Q: A glutamate on one of the target's helices faces both a tyrosine and a lysine of the binder. The target is the bacterial putative hydrolase YdeN: MTKQVYIIHGYRASSTNHWFPWLKKRLLADGVQADILNMPNPLQPRLEDWLDTLSLYQHTLHENTYLVAHSLGCPAILRFLEHLQLRKQLGGIILVSGFAKSLPTLQMLDEFTQGSFDHQKIIESAKHRAVIASKDDQIVPFSFSKDLAQQIDAALYEVQHGGHFLEDEGFTSLPIVYDVLTSYFSKETR

The binder is a nanobody, numbered straight along its chain rather than by an antibody scheme, and it starts as: QVQLQESGGGLVQPGGSLRLSCAASGSISSKNAMGWYRQTPGNQRELVATITTVRFIRYADSLKGRFTISRENAENTVYLQMNSLKPEDTAIYYCKYRDIRGGTPGPDYWGQGTQVTVSS

The predicted pose of the binder on its target:
């Protein structure tokens, strides 16, 4: 079954931002299906809207599907996974600058993180789970990403000088995401 | 332009059941979300349940197990089966429709509401 990657952007972003087009292009060159999902109204995001959009893809999900999310996309896909009824685990999830609690400087986003997450349901939804986070992220404190990784039993990949992984910070590529994905692909082909 | 017609409300004793229905007509998209919200006097509308055309379902946490949402896509109709009703379920229940095609959500369309009263 062909490997499939969905890339989910964050707050105030789109399918053309940051490292998303680079990752898609790289995966397509390897014969991997890759799509960057356009999440609705990213300047004024609403959890209901983002979940409704994600639901349109639920029947395309299978054991060789990987979800790669950035920032707000991370709690969005975690909320999505809480409500899915999957027949088999996804191949994996990769959460770049992931968080699962209120951000001090962006409290307008709190509906994505209000209440507790069903960590066990999330763990059961994907075979591989990773959080990639930067020690110097000024939007999502590194400790929030570390806590999330512990809560969902995910591998934590620490970056020293990644900022928030934005194109304005120089991130028009992000090889660590590709490397983590391809490590998962190698495990599945054996 | 979407019109919503709700039905099925009424008066019921505690522990009873009701089935609400909501039919959407007009310019109905092939990819939409429909759902039920309820409102008591002096409070904001709150989520009860939503369901998309691909049957992605969400419930308010407090209502899991008692209420079941379903839909008939060919008729653009959504149903809410409400079991084990309690006096606190007394409210006006509103149907909502939203086009979810593409990356920009459509406007919310609301029904007129149907009263559900659970006698104490």

What surrounds that glutamate?

A: The target's E48 forms an acidic patch with D49 and D52. Nearby lie L51, S55, L56, Q58, H59, F80 and H83 on helices, and P40 and L84 on loops. All structures and binding effects here are computed by a model, and none is measured. Each variant is compared with the incumbent, the best design so far.

Q: In the binder's CDR3, R98 forms a salt bridge with the target's D49, and G103 grazes its N38 and P40. How would you characterise the impact of R98A+G103V on the bound state?

A: It is predicted to be greatly destabilised, with no reliable pose. Alanine cannot pair with an acid and valine restricts a flexible loop, so either swap could be responsible.

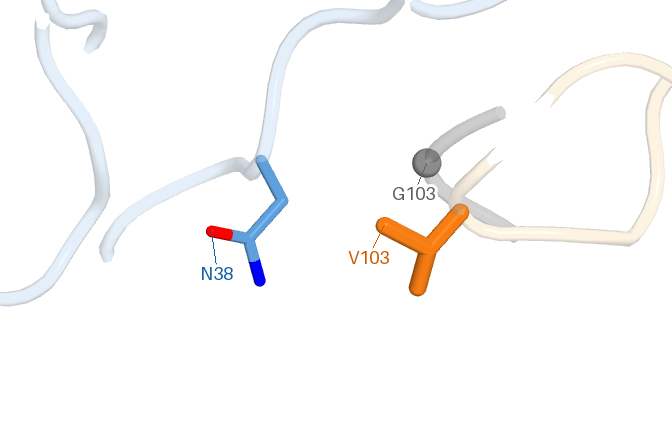
G103V beside the target's N38, with the old side chain gray, the new one orange and target residues blue. Here and below, any dashes link polar atoms that lie close in one sampled model; the text goes by what most predictions agree on, which may be fewer bonds.

Q: F56, in the binder's CDR2, rests against the target's S55, Q58, F80, H83 and L84, and P105, in CDR3, against P40 and D49. Judge F56Y+P105T: does binding drop?

A: No, predicted binding holds about steady. Y56 keeps the ring's contacts and hydrogen-bonds to the target's F80 backbone, T105 adds a hydrogen bond to N41, and the binder's R98 now also pairs with E48 and D52. These additions bring no clear gain, so the incumbent stays.

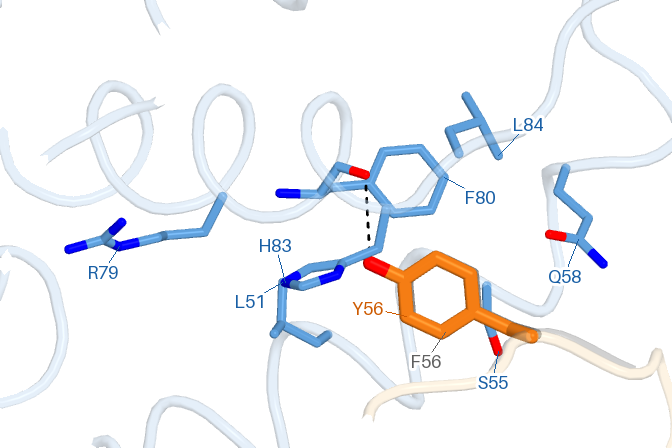
F56Y among target residues including S55, Q58, F80, H83 and L84.

Q: The binder's A33, in CDR1, brushes the target's D52, while R58, in CDR2, lies against L51 and H83. What happens to binding with A33K+R58H?

A: It likely goes down. K33 forms salt bridges with the target's E48 and D52, while H58 hydrogen-bonds to H83 but leaves L51. Lysine may crowd the patch, or histidine may be a poor substitute for the long arginine.

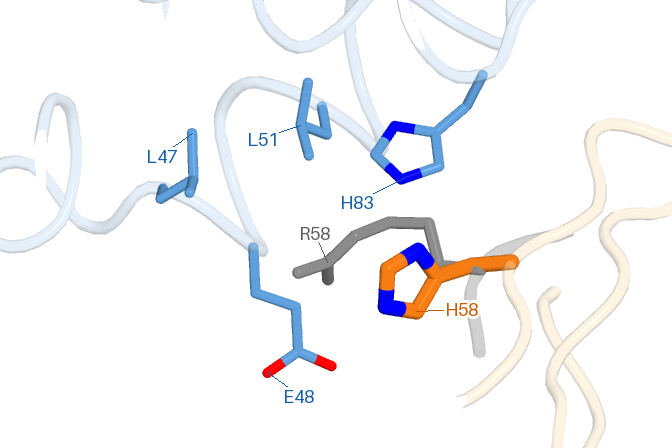
R58H with the target's L47, E48, L51 and H83.

Q: The binder's K96, in CDR3, pairs with the target's E48, and R58 touches L51 and H83. After R58Y+K96Y, does binding go down?

A: Yes, the prediction falls steeply, and the model finds no dependable pose. Losing the positive charge opposite E48 is a plausible cause, though two bulky rings arrive together.

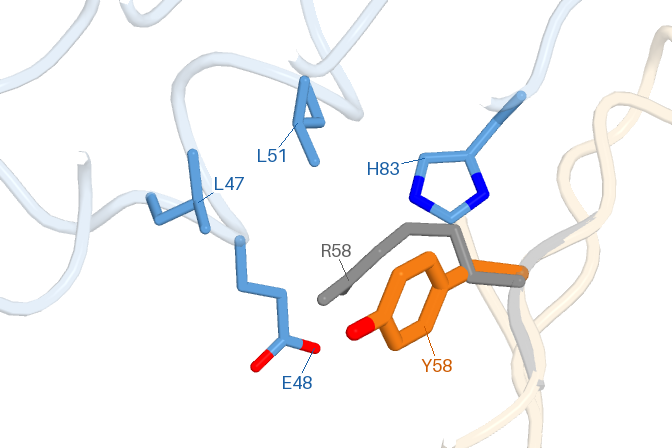
R58Y laid onto the earlier design's pose, near the target's E48, L51 and H83.

Q: The binder's K96 and R98 bridge to the target's E48 and D49 respectively. How does K96G+R98K affect the bound state?

A: It is strongly destabilised in the model, and its geometry is uncertain. Lysine keeps the charge at 98, so suspicion falls more on glycine, which offers E48 nothing.

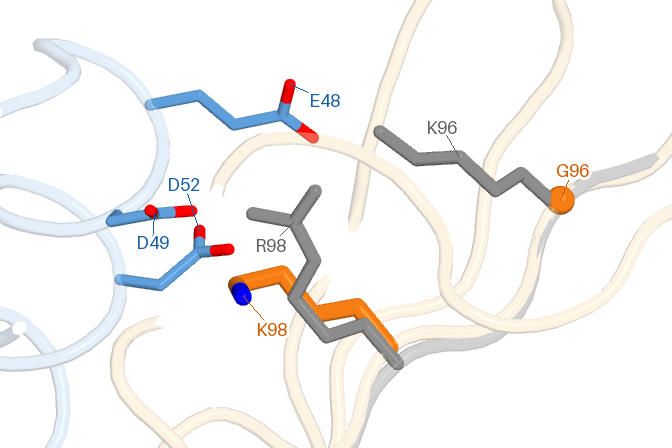
K96G+R98K laid onto the earlier design's pose, facing the target's E48, D49 and D52.

Q: The binder's R55, in CDR2, only skims the target's Q58, as G103 does N38 and P40. Judge R55K+G103A: does binding drop?

A: No, it is expected to stay much the same, and the incumbent remains. K55 still skims Q58, and A103 lightly meets the target's N38 through N41. Mild changes at the rim seem to matter little.

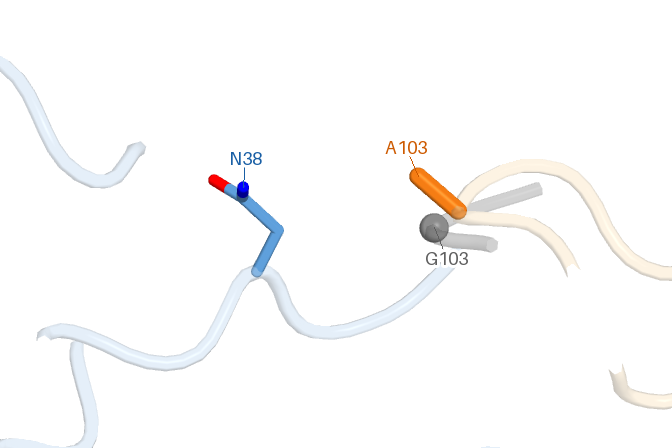
G103A next to the target's N38.

Q: I100, in the binder's CDR3, sits against the target's D52 and L56, and A33 is just within reach of D52. What happens with A33M+I100R?

A: Binding likely goes far down, and no convincing complex emerges. Arginine might seem suited to D52, but it replaces a compact hydrophobic partner for L56, and methionine may crowd the same area.

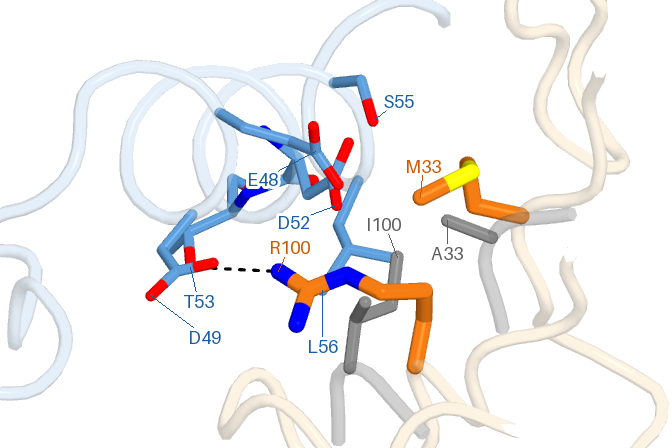
A33M+I100R with target residues including D49, D52, S55 and L56.

Q: The binder's F56 nestles by the target's F80, H83 and L84, and R98 pairs with D49. Does F56Y+R98S lower binding?

A: Yes, sharply, according to a prediction that settles on no pose. Y56 is tolerated alongside T105, which points to the lost positive charge at 98 as the likelier cause.

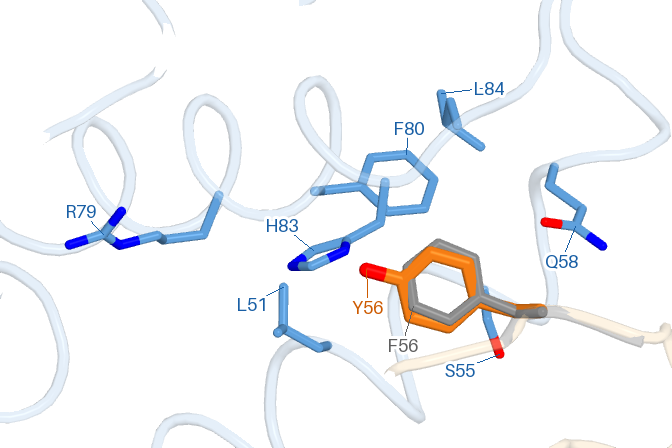
F56Y laid onto the earlier design's pose, near the target's S55, F80, H83 and L84.

Q: What is the impact of F56R+I100L, given that the binder's F56 meets the target's F80 and its neighbours, and I100 meets D52 and L56?

A: The modelled complex is severely destabilised and cannot be placed reliably. A charged chain probably suits the largely hydrophobic surface around F80 poorly, though leucine's different branching could contribute.

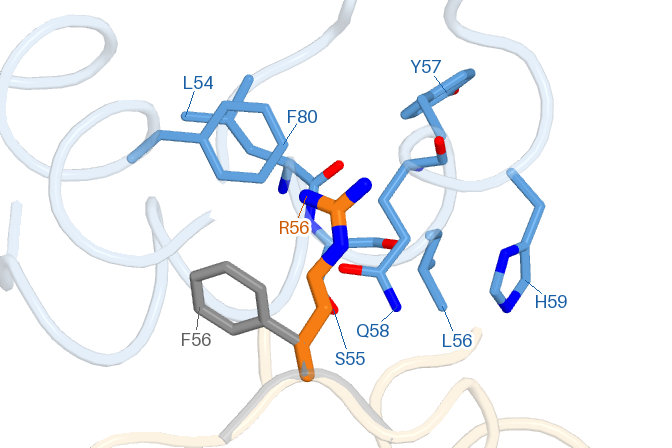
F56R laid onto the earlier design's pose, with target residues including S55, Q58, H59 and F80.

Q: The binder's R55 has only a glancing contact with the target's Q58, and R98 bridges to D49. Judge R55G+R98K: does binding drop?

A: No, predicted binding climbs, and this becomes the incumbent. K98 pairs with both E48 and D49, while G55 stays marginal. The added pairing or a more pliable CDR2 could explain it. Since lysine is acceptable here, K96G looks the likelier problem in K96G+R98K.

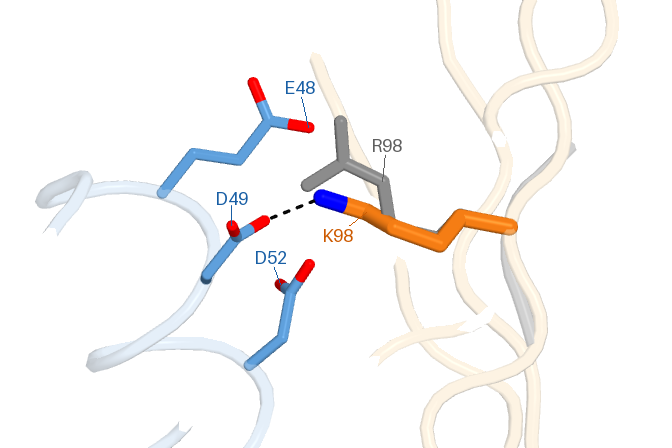
R98K facing the target's E48, D49 and D52.

Q: The binder's V54, in CDR2, touches the target's S55, Q58 and H59, and its backbone hydrogen-bonds to the latter two. K98 pairs with E48 and D49. What happens with V54G+K98R?

A: Binding likely goes up a great deal, making this the incumbent, with G55 retained. G54 keeps the backbone bonds. R98 lies along the target's E48 and bridges to E48, D49 and D52, while the binder's P105 gains D52 and F56 loses a contact with L51. Adjacent glycines may let the binder seat better, and arginine's broad charged tip can span several acids, but the effects are not separated.

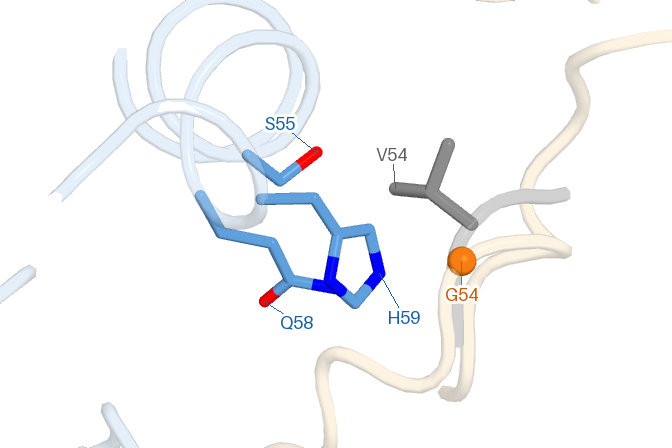
V54G beside the target's S55, Q58 and H59.

Q: The binder's G54 holds the target's Q58 and H59 through its backbone, and I100 lies against D52 and L56. After G54L+I100V, does binding go down?

A: Yes, the predicted loss is large. L54 keeps the backbone bonds and adds contact with L56 and H59, and V100 keeps its partners. The binder's R101 gains a backbone bond to the target's T53, but P105 leaves D52. Bulk at 54 may shift the fit, or valine may fill its space less well.

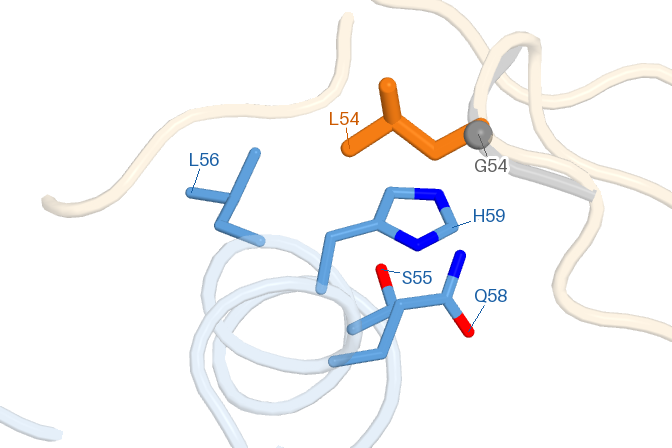
G54L with the target's S55, L56, Q58 and H59.

Q: In the binder's CDR2, I57 grazes the target's H83, and R58 rests on L51 and H83. How would you characterise the impact of I57L+R58L?

A: The bound state is predicted to be destabilised. L58 keeps both partners, and L57 also brushes the target's Q85. In CDR3, G103 gains a backbone bond to T53, but R98 loses E48 and P105 loses D52. As with histidine at 58, touching H83 seems insufficient, and arginine's length or charge may matter.

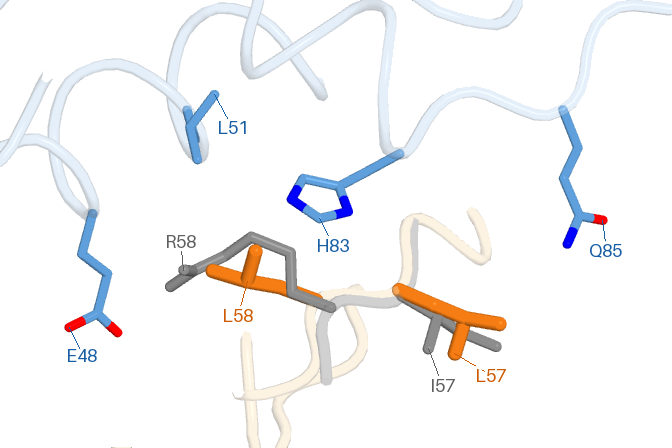
I57L+R58L near the target's E48, L51, H83 and Q85.

Q: In this incumbent, the binder's F56 meets the target's S55, F80, H83 and L84, and R98 spans E48, D49 and D52. Judge F56Y+R98S in this setting: does binding drop?

A: Yes, it drops heavily in the model, again without a trustworthy pose. The CDR2 glycines evidently do not rescue it, and serine is probably too short and uncharged for the acidic patch.

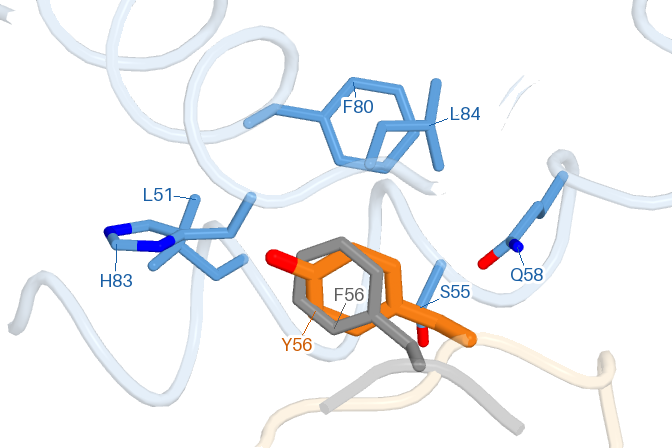
F56Y among the target's L51, S55, Q58, F80, H83 and L84.

Q: K31, in the binder's CDR1, leans on the target's L56, and F56 on S55, F80, H83 and L84. What happens with K31L+F56W?

A: Binding likely falls a long way. L31 still meets L56. W56 picks up the target's L51 and Q58 but loses L84, and the binder's P105 leaves D52. The larger ring may displace the binder, though losing a positive charge could also count.

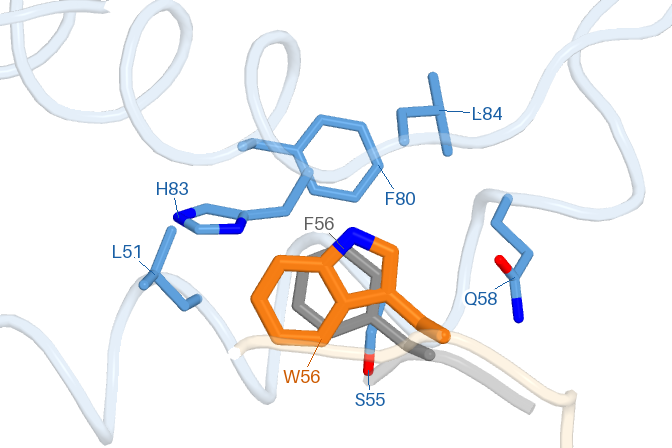
F56W with the target's L51, S55, Q58, F80, H83 and L84.

Q: The binder's I57 makes only faint contact with the target's H83, as does T104, in CDR3, with P40 and N41. Does I57T+T104I lower binding?

A: Yes, the computed decline is large. T57 still brushes H83, I104 has no stable partner, and the binder's P105 loses the target's D52. Such small contact changes do not explain so large a fall.

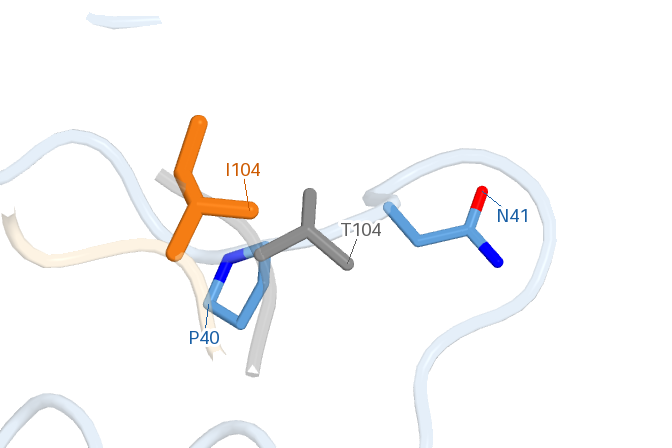
T104I near the target's P40 and N41.

Q: The binder's F56 covers the surface by the target's F80, and K96 pairs with E48. What does F56V+K96R do to the bound state?

A: It is predicted to be much less stable, with no well-defined pose. Valine probably leaves the ring's space underfilled, and arginine, despite keeping the charge, may not fit where lysine does.

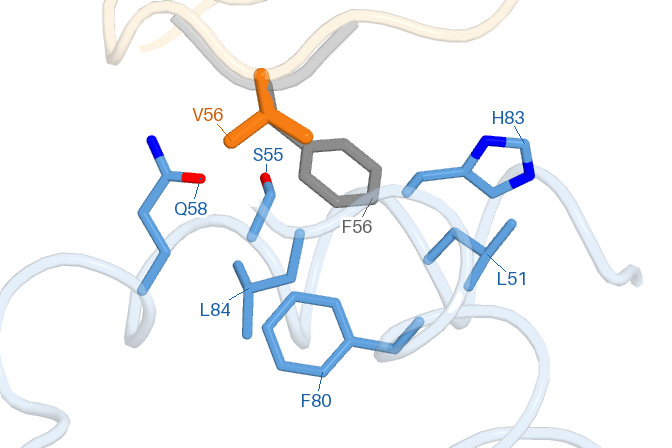
F56V laid onto the earlier design's pose, near the target's S55, F80, H83 and L84.

Q: The binder's K31 touches the target's L56, and P105 touches P40, D49 and D52. Judge K31R+P105F: does binding drop?

A: Yes, predicted binding drops markedly. R31 adds a hydrogen bond to the L56 backbone and F105 keeps proline's partners, but the binder's R98 loses the target's E48. The bulky ring may push CDR3 out of place, although R31 cannot be cleared.

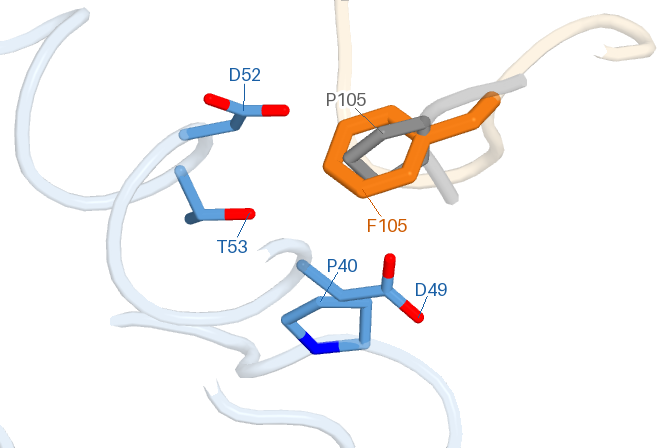
P105F against the target's P40, D49, D52 and T53.

Q: Which design comes out best overall?

A: The one carrying V54G+R55G, with arginine restored at 98. Its interface is confidently modelled, and it is predicted to bind far better than the start. Its sequence is: QVQLQESGGGLVQPGGSLRLSCAASGSISSKNAMGWYRQTPGNQRELVATITTGGFIRYADSLKGRFTISRENAENTVYLQMNSLKPEDTAIYYCKYRDIRGGTPGPDYWGQGTQVTVSS

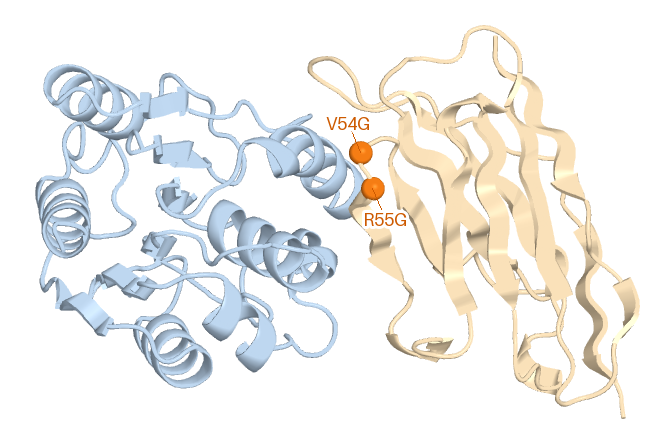
The whole final complex, with the target pale blue, the binder pale orange and side chains that differ from the start as orange spheres.

Q: What does this target want from a binder?

A: The predictions favour positive side chains facing its acidic patch: lysine at binder position 96 for E48, and arginine at 98 for E48, D49 and D52. The binder's Y37, in the framework, also hydrogen-bonds to E48, while its D108 sits close by with a like charge, an untested concern.

Elsewhere they favour a phenylalanine-sized ring at 56 against the target's F80, H83 and L84, arginine at 58 along L51 and H83, K31 and I100 against L56, and a compact residue such as proline at 105. The best design has glycines at 54 and 55, with the backbone at 54 bonding to the target's Q58 and H59.

They argue against removing the charge at 96 or 98, enlarging 33, adding bulk at 54 or 105, or putting a much smaller, larger or charged residue at 56. Because the swaps come in pairs, each preference is an inference, and extra contacts alone are no sign of better predicted binding.